# Around a tryptophan: minibinder variants against a DUF1801 protein

The binder covers a mixed surface on a DUF1801 domain-containing protein from Pararhodobacter: a loop bearing a tryptophan, neighbouring strands and loops with aromatic and polar groups, and a helical stretch rich in positive charge. All structures and binding outcomes here are computational predictions, with none measured in the lab.

Target sequence: MGKRGGTDAVGVAIEAAPEPARAGLRALRALIHRVAAQEGVALDEGLRWGQPAFLAAKGASLRIGVPSKAMRDRADFALYVHCQTPLIAGFLQGPGAGHRVEGTRAVLFRQGETLDEAALGFLIRQALTWHAR

Starting binder, 93 residues: NPLLAELRALFKQLKKASGRKRFKISILMYVVVQTMNEEATEEDMDELYALMDEADKLIVKLPEKFNAEYPKEKKKAQAARKAARKAAGLGSD

Predicted starting complex, target first:
């Protein structure tokens, strides 16, 4: 019985992104899955708003993708959180100090940027367990 | 902002719908969001993201089987929106 391929809508969307974003989007996807595994939560992974999106049963939504036109000259890819939560503020006041953000909704990255996986893992964990607290 | 007004109207429809109808309305909303991502000011983006986040609470409940239909339904929604805008005299693209 062979491995099934070709049904990974999130993977397809990542590989269709502009080249500068692809490696970063792959890395964010992998990190989100690793944190979900560490937290023992199942992820609902799919596309929302055309972007890879991730949700746990008791969490707030996470998305990854290419930023709006206004931000594209300053960032190649982004991690999006629910904008009506204090997730970005908590990130910046804690382990994510110094990260570039867009309002209350996104952490912004450039091509080739080394991801601070400990800091981003904190943010992702908070999002995936948001409603479990 | 007429794009935000359109998005608000679609959100009302999204709340009333379920199943495949809700999925299709979410794609219509996506197309408006894409236009706003190319045109909106930062002020408009705040309300845009708030509407997206509220809509996500409903969209997250949709069966994942619709994910495979997404590219086809997106193309349909883009064509329908372009036709509607042309019919309303909003000009090219």
């Amino acid at each position: 019985m062979g491995k099934r391929g070709g049904t990974d809508a999130v993977g397809v969307a990542i590989e269709a992104a502009p080249e500068p974003a692809r490696a970063g989007l792959r890395a964010l996807r992998a990190l989100i899955h690793r944190v979900a595994a560490q937290e023992g939560v199942a992820l609902d992974e799919g596309l929302r708003w055309g972007q890879p999106a991730f949700l746990a049963a008791k969490g707030a939504s996470l998305r990854i993708g290419v930023p709006s036109k206004a931000m594209r000259d300053r960032a190649d890819f982004a991690l999006y959180v629910h904008c009506q939560t204090p997730l970005i503020a908590g990130f910046l006041q804690g382990p994510g100090a110094g990260h570039r953000v867009e309002g209350t909704r996104a952490v912004l990255f450039r091509q080739g940027e080394t991801l601070d996986e400990a800091a981003l893992g904190f943010l992702i964990r908070q999002a995936l367990t948001w409603h479990a607290r | 902002n007429p794009l935000l007004a359109e998005l608000r109207a679609l959100f009302k429809q999204l709340k009333k719908a379920s199943g495949r109808k809700r999925f299709k309305i979410s794609i219509l909303m996506y197309v408006v969001v894409q236009t706003m991502n190319e045109e909106a000011t930062e002020e408009d983006m705040d309300e845009l993201y708030a509407l997206m986040d509220e809509a996500d609470k409903l969209i997250v409940k949709l069966p994942e089987k619709f994910n495979a239909e997404y590219p086809k339904e997106k193309k349909k929604a883009q064509a329908a929106r372009k036709a509607a805008r042309k019919a309303a005299g909003l000009g090219s693209d």

Helices 2 and 3 of the binder form the starting interface. Their M29, Y30, V33, M52, A55, D56 and I59 surround target W49, while binder E38, D46 and D53 pair with target R72, R105 and R63, respectively. Each variant is built on the best design so far and compared with it.

## 1. D56W, I59Y and V60E

Together, D56W, I59Y and V60E in helix 3 are predicted to be deleterious. Binder D56 hydrogen-bonds to target W49 and pairs with R63, while binder I59 and V60 rest against target W49 and L55. The variant has no reliable bound structure. Lost charge pairing and crowding are plausible causes, but no single mutation can be blamed.

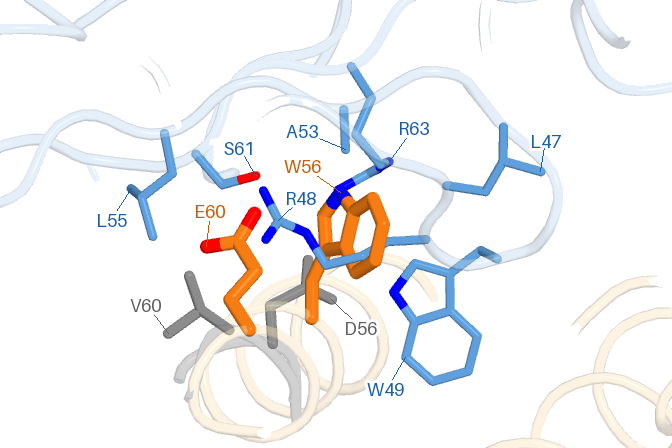
D56W and V60E laid onto the earlier pose near target W49, L55 and R63, with old side chains gray, new ones orange and target residues blue. Here and below, any dashes link polar atoms that lie close in one sampled model; the text follows the consensus of the predictions, so the two can differ.

## 2. M52W and A55L

The pair M52W and A55L is predicted to be deleterious. Both original helix 3 residues touch target W49, and the variant cannot be placed with confidence. The replacements are hydrophobic but larger, so they may take up room the tryptophan needs.

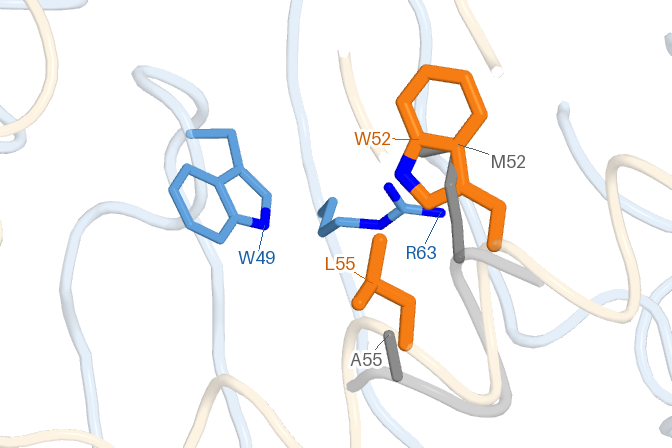
M52W and A55L beside target W49 and R63.

## 3. A50P

A50P is predicted to be strongly beneficial and gives the best design so far. In helix 3, alanine only grazes target C83 and Q84, whereas proline sits against C83. Proline often disrupts helices, but here its ring may supply a snug nonpolar contact. The gain comes even though binder D53 loses its salt bridge to target R63.

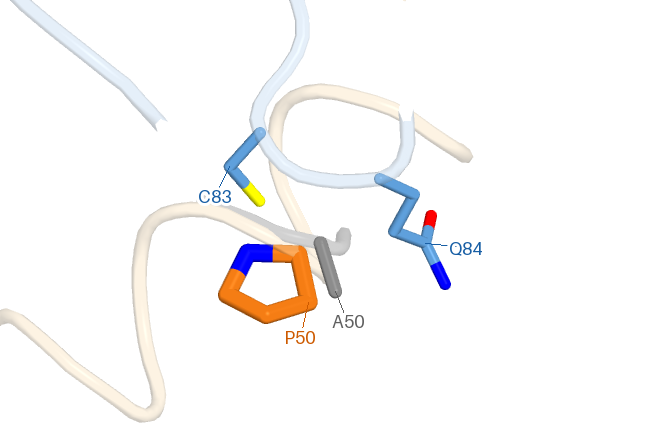
A50P beside target C83 and Q84.

## 4. Y49F and M52L

Combining Y49F with M52L is predicted to be strongly deleterious. In helix 3, Y49 lies against target Y80 and R105, and binder M52 against target W49. No dependable complex emerges afterwards. The tyrosine's hydroxyl, the methionine's flexibility or both may matter.

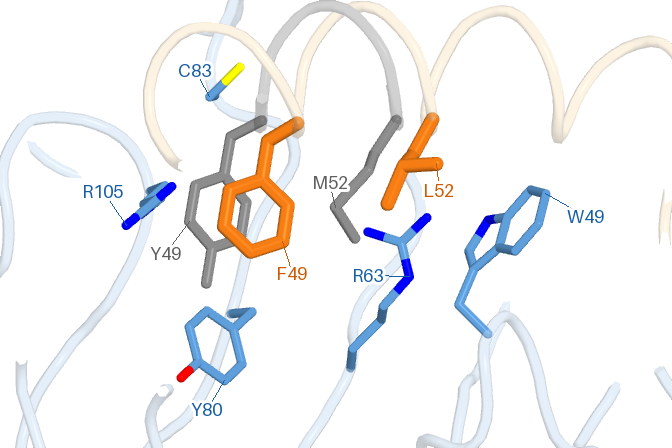
Y49F and M52L with target W49, Y80 and R105.

## 5. N37M

On its own, N37M in helix 2 is predicted to be deleterious. Methionine keeps the backbone hydrogen bond to target K69 and adds packing on S68. Other polar contacts appear, but binder D46 also approaches the like-charged target E102. That repulsion might offset the gains, though the contacts give no clear explanation.

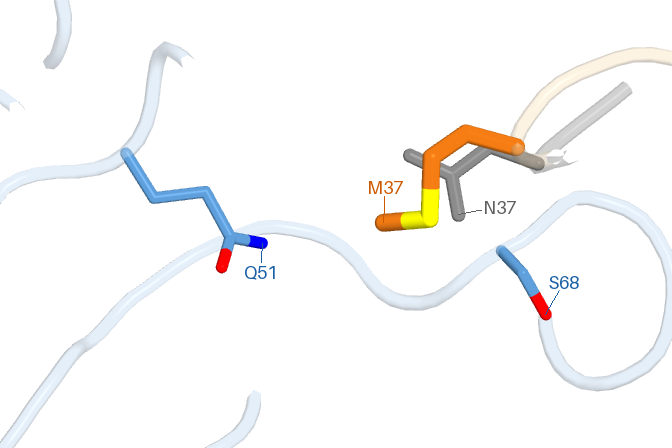
N37M near target Q51 and S68.

## 6. E38K, D53S and I59F

The trio E38K, D53S and I59F is predicted to be strongly deleterious. Beforehand, binder E38 pairs with target R72, binder D53 touches target H82 and bonds to the C83 backbone, and binder I59 meets target W49. The variant's placement is uncertain. Reversed charge, shorter reach and added bulk could each contribute.

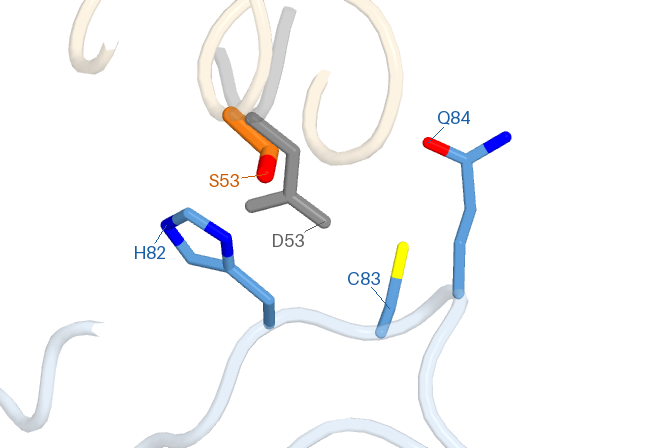
D53S laid onto the earlier pose near target H82, C83 and Q84.

## 7. Y30Q and N37T

In helix 2, Y30Q with N37T is predicted to be deleterious. Glutamine retains the tyrosine's contact with target W49 but loses G50, and threonine preserves the backbone bond to target K69. The cost may lie in reduced packing or in threonine's branched side chain, which suits helices poorly.

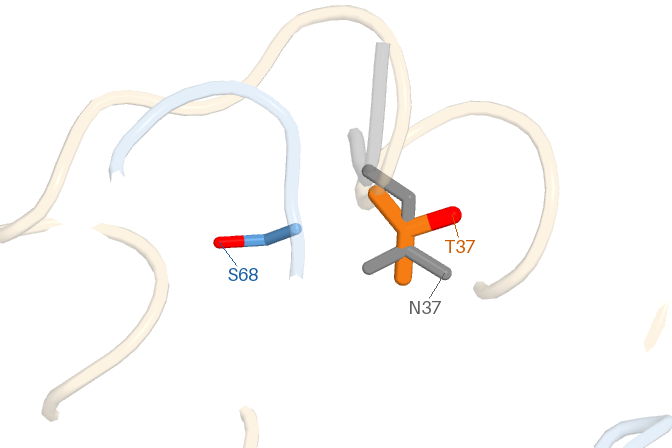
N37T beside target S68.

## 8. E42G and V60M

The prediction for E42G plus V60M, both in helix 3, is deleterious. Methionine packs against target L55, which valine only brushes, but glycine removes a salt bridge to target R74. Binder Y49 also loses target Y80. These losses, and perhaps a floppier helix, seem to outweigh the added contact.

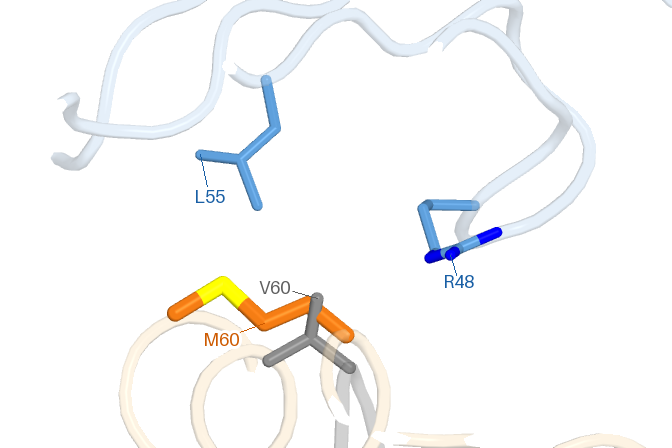
V60M near target R48 and L55.

## 9. M29Y

M29Y is predicted to be strongly deleterious. This helix 2 methionine lines the space around target W49, and with tyrosine no convincing binding arrangement is found. A rigid ring probably fits poorly where a flexible chain can bend around the tryptophan.

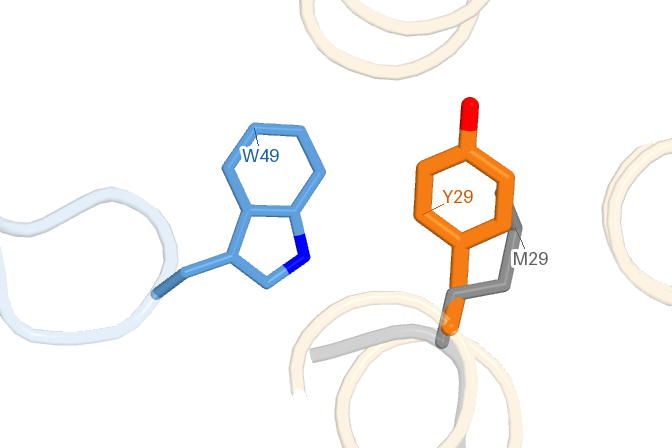
M29Y beside target W49.

## 10. D56E

D56E is predicted to be beneficial and joins A50P in the best design so far. By this stage, the helix 3 aspartate only skims target R48, W49 and H82. Glutamate forms salt bridges with target R48 and R63 and hydrogen bonds with S61 and H82. One extra carbon apparently brings the same charge within reach of these partners.

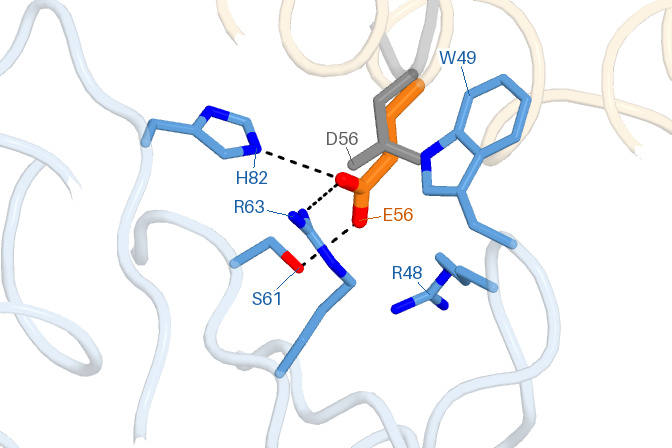
D56E among target R48, S61, R63 and H82.

## 11. D46E

The same substitution earlier in helix 3, D46E, is predicted to be deleterious. Aspartate pairs with target R105 despite nearby E102, whereas glutamate holds no lasting contact. Binder M45 and Y49 also lose their packing on target S68 and Y80, respectively. Here the shorter acid seems to fit the spacing.

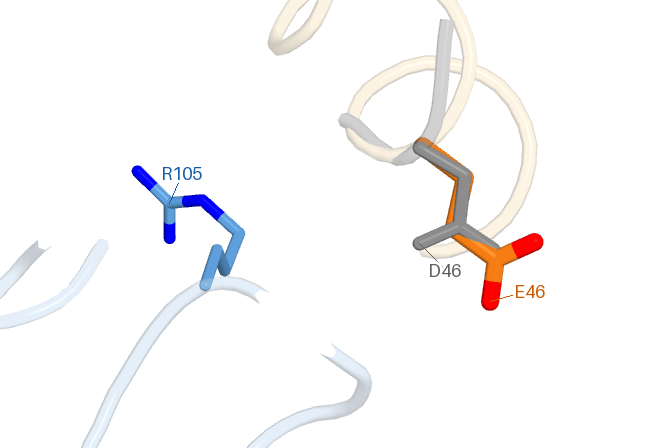
D46E beside target R105.

## 12. N37D and T41W

N37D with T41W is predicted to be strongly deleterious. Binder N37 bonds through its backbone to target K69, and T41, in a binder loop, lightly touches target A70. With no trustworthy structure for the variant, the contacts cannot tell us whether charge or bulk is responsible.

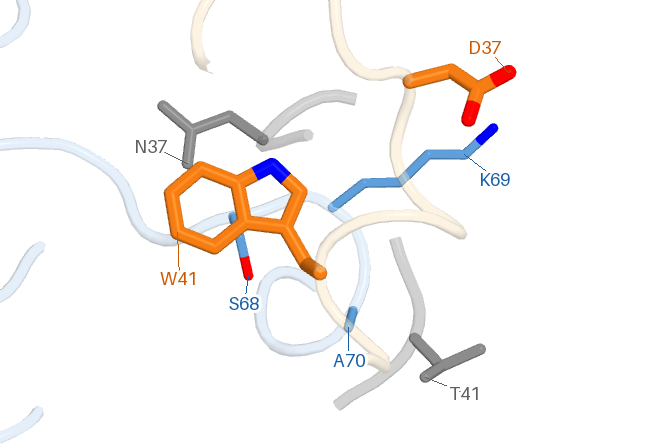
N37D and T41W laid onto the earlier pose near target S68, K69 and A70.

## 13. Y30S and N37M

Y30S and N37M together are predicted to be beneficial, and both carry forward. Serine gives up most of the tyrosine's contact with target W49 and G50, while methionine adds packing on target S68 and keeps the K69 bond. Binder Q34 gains contact with target W49 as binder M29 loses it, and binder E56 loses its bridge to target R63.

Since N37M alone is unfavourable in variant 5, its effect may depend on Y30S or D56E, or the serine may supply the gain.

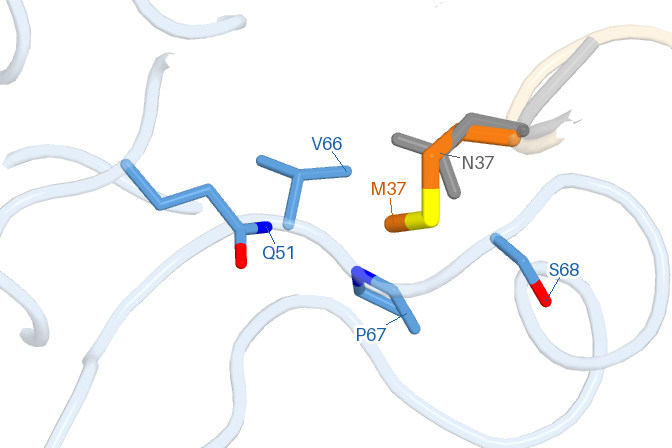
N37M with target Q51, V66, P67 and S68.

## 14. L7F, V60R and K74F

The set L7F, V60R and K74F is predicted to be beneficial, and all three are kept. In helix 1, F7 reaches target W49 where leucine has no stable contact. In helix 4, F74 settles against target G50, which lysine hardly reaches. Binder R60 keeps the packing on target L55 and adds hydrogen bonds to the A57 and G59 backbones. Binder M29 also regains target W49. The broader interface probably helps, though credit belongs to the set.

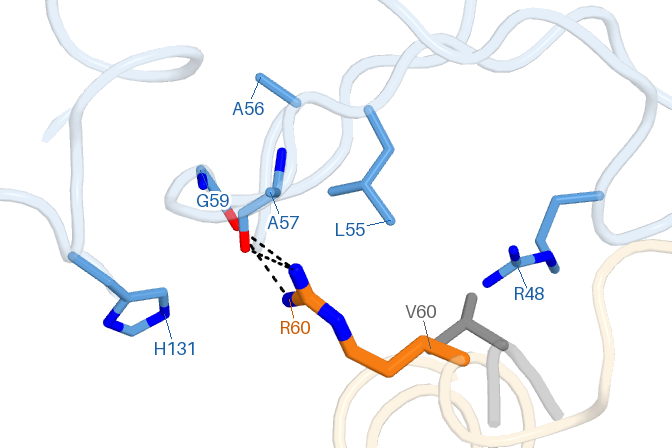
V60R near target L55, A57 and G59.

## 15. D53E

D53E is predicted to be neutral and is not kept. Either acid in this helix 3 position touches target H82 and bonds to the C83 backbone. Glutamate adds packing on C83, perhaps balanced by contacts lost at binder M37, E56 and R60.

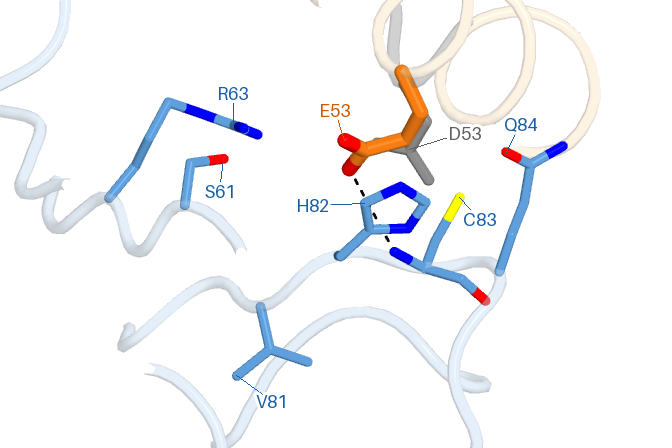
D53E near target H82, C83 and Q84.

## 16. E38Q and E54N

For E38Q with E54N the prediction is neutral, leaving the best design so far unchanged. At binder position 38, a hydrogen bond replaces the salt bridge to target R72, suggesting that a polar partner may suffice. Binder position 54 remains at the fringe of target Q84.

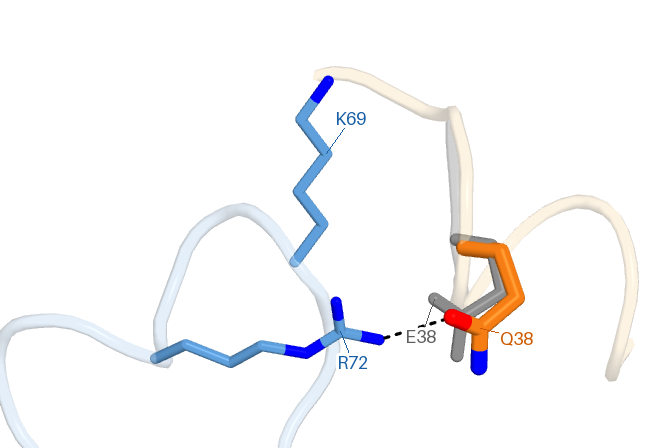
E38Q near target K69 and R72.

## What this target wants from a binder

The best design overall is variant 14, carrying L7F, Y30S, N37M, A50P, D56E, V60R and K74F. Its interface is confidently modelled, and its predicted binding is far better than that of the start.

Final sequence: NPLLAEFRALFKQLKKASGRKRFKISILMSVVVQTMMEEATEEDMDELYPLMDEAEKLIRKLPEKFNAEYPKEFKKAQAARKAARKAAGLGSD

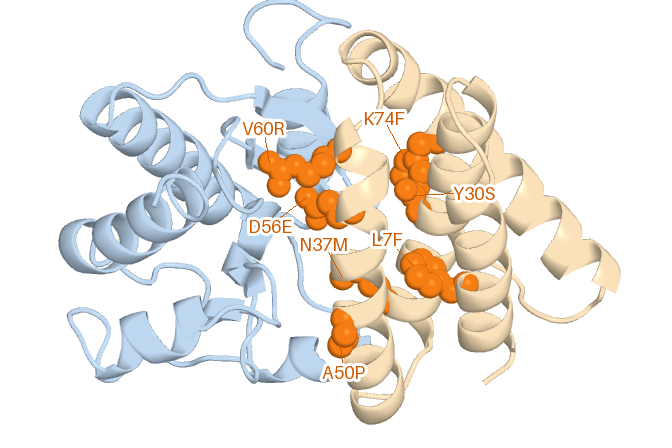
The final complex, with the target pale blue, the binder pale orange and side chains that differ from the start as orange spheres.

The predictions favor a fitted hydrophobic enclosure for target W49, built from binder F7, M29, V33, M52, A55 and I59, with F74 against the adjoining target G50. Around it, they favor binder Y49 against target Y80 and R105, proline at binder position 50 against target C83, and binder M37 when accompanied by S30 and E56.

Polar positions on the binder appear to need a particular reach: short aspartate at 46, longer glutamate at 56 and either acid at 53. The favored design also has R60 bonding to the target backbone, E42 facing target R74 and a polar partner for target R72.

The predictions argue against tyrosine at binder position 29 and a longer acid at 46. Less certainly, because these mutations come in groups, they discourage extra bulk at 52, 55, 56 and 59, positive charge at 38 and glycine at 42.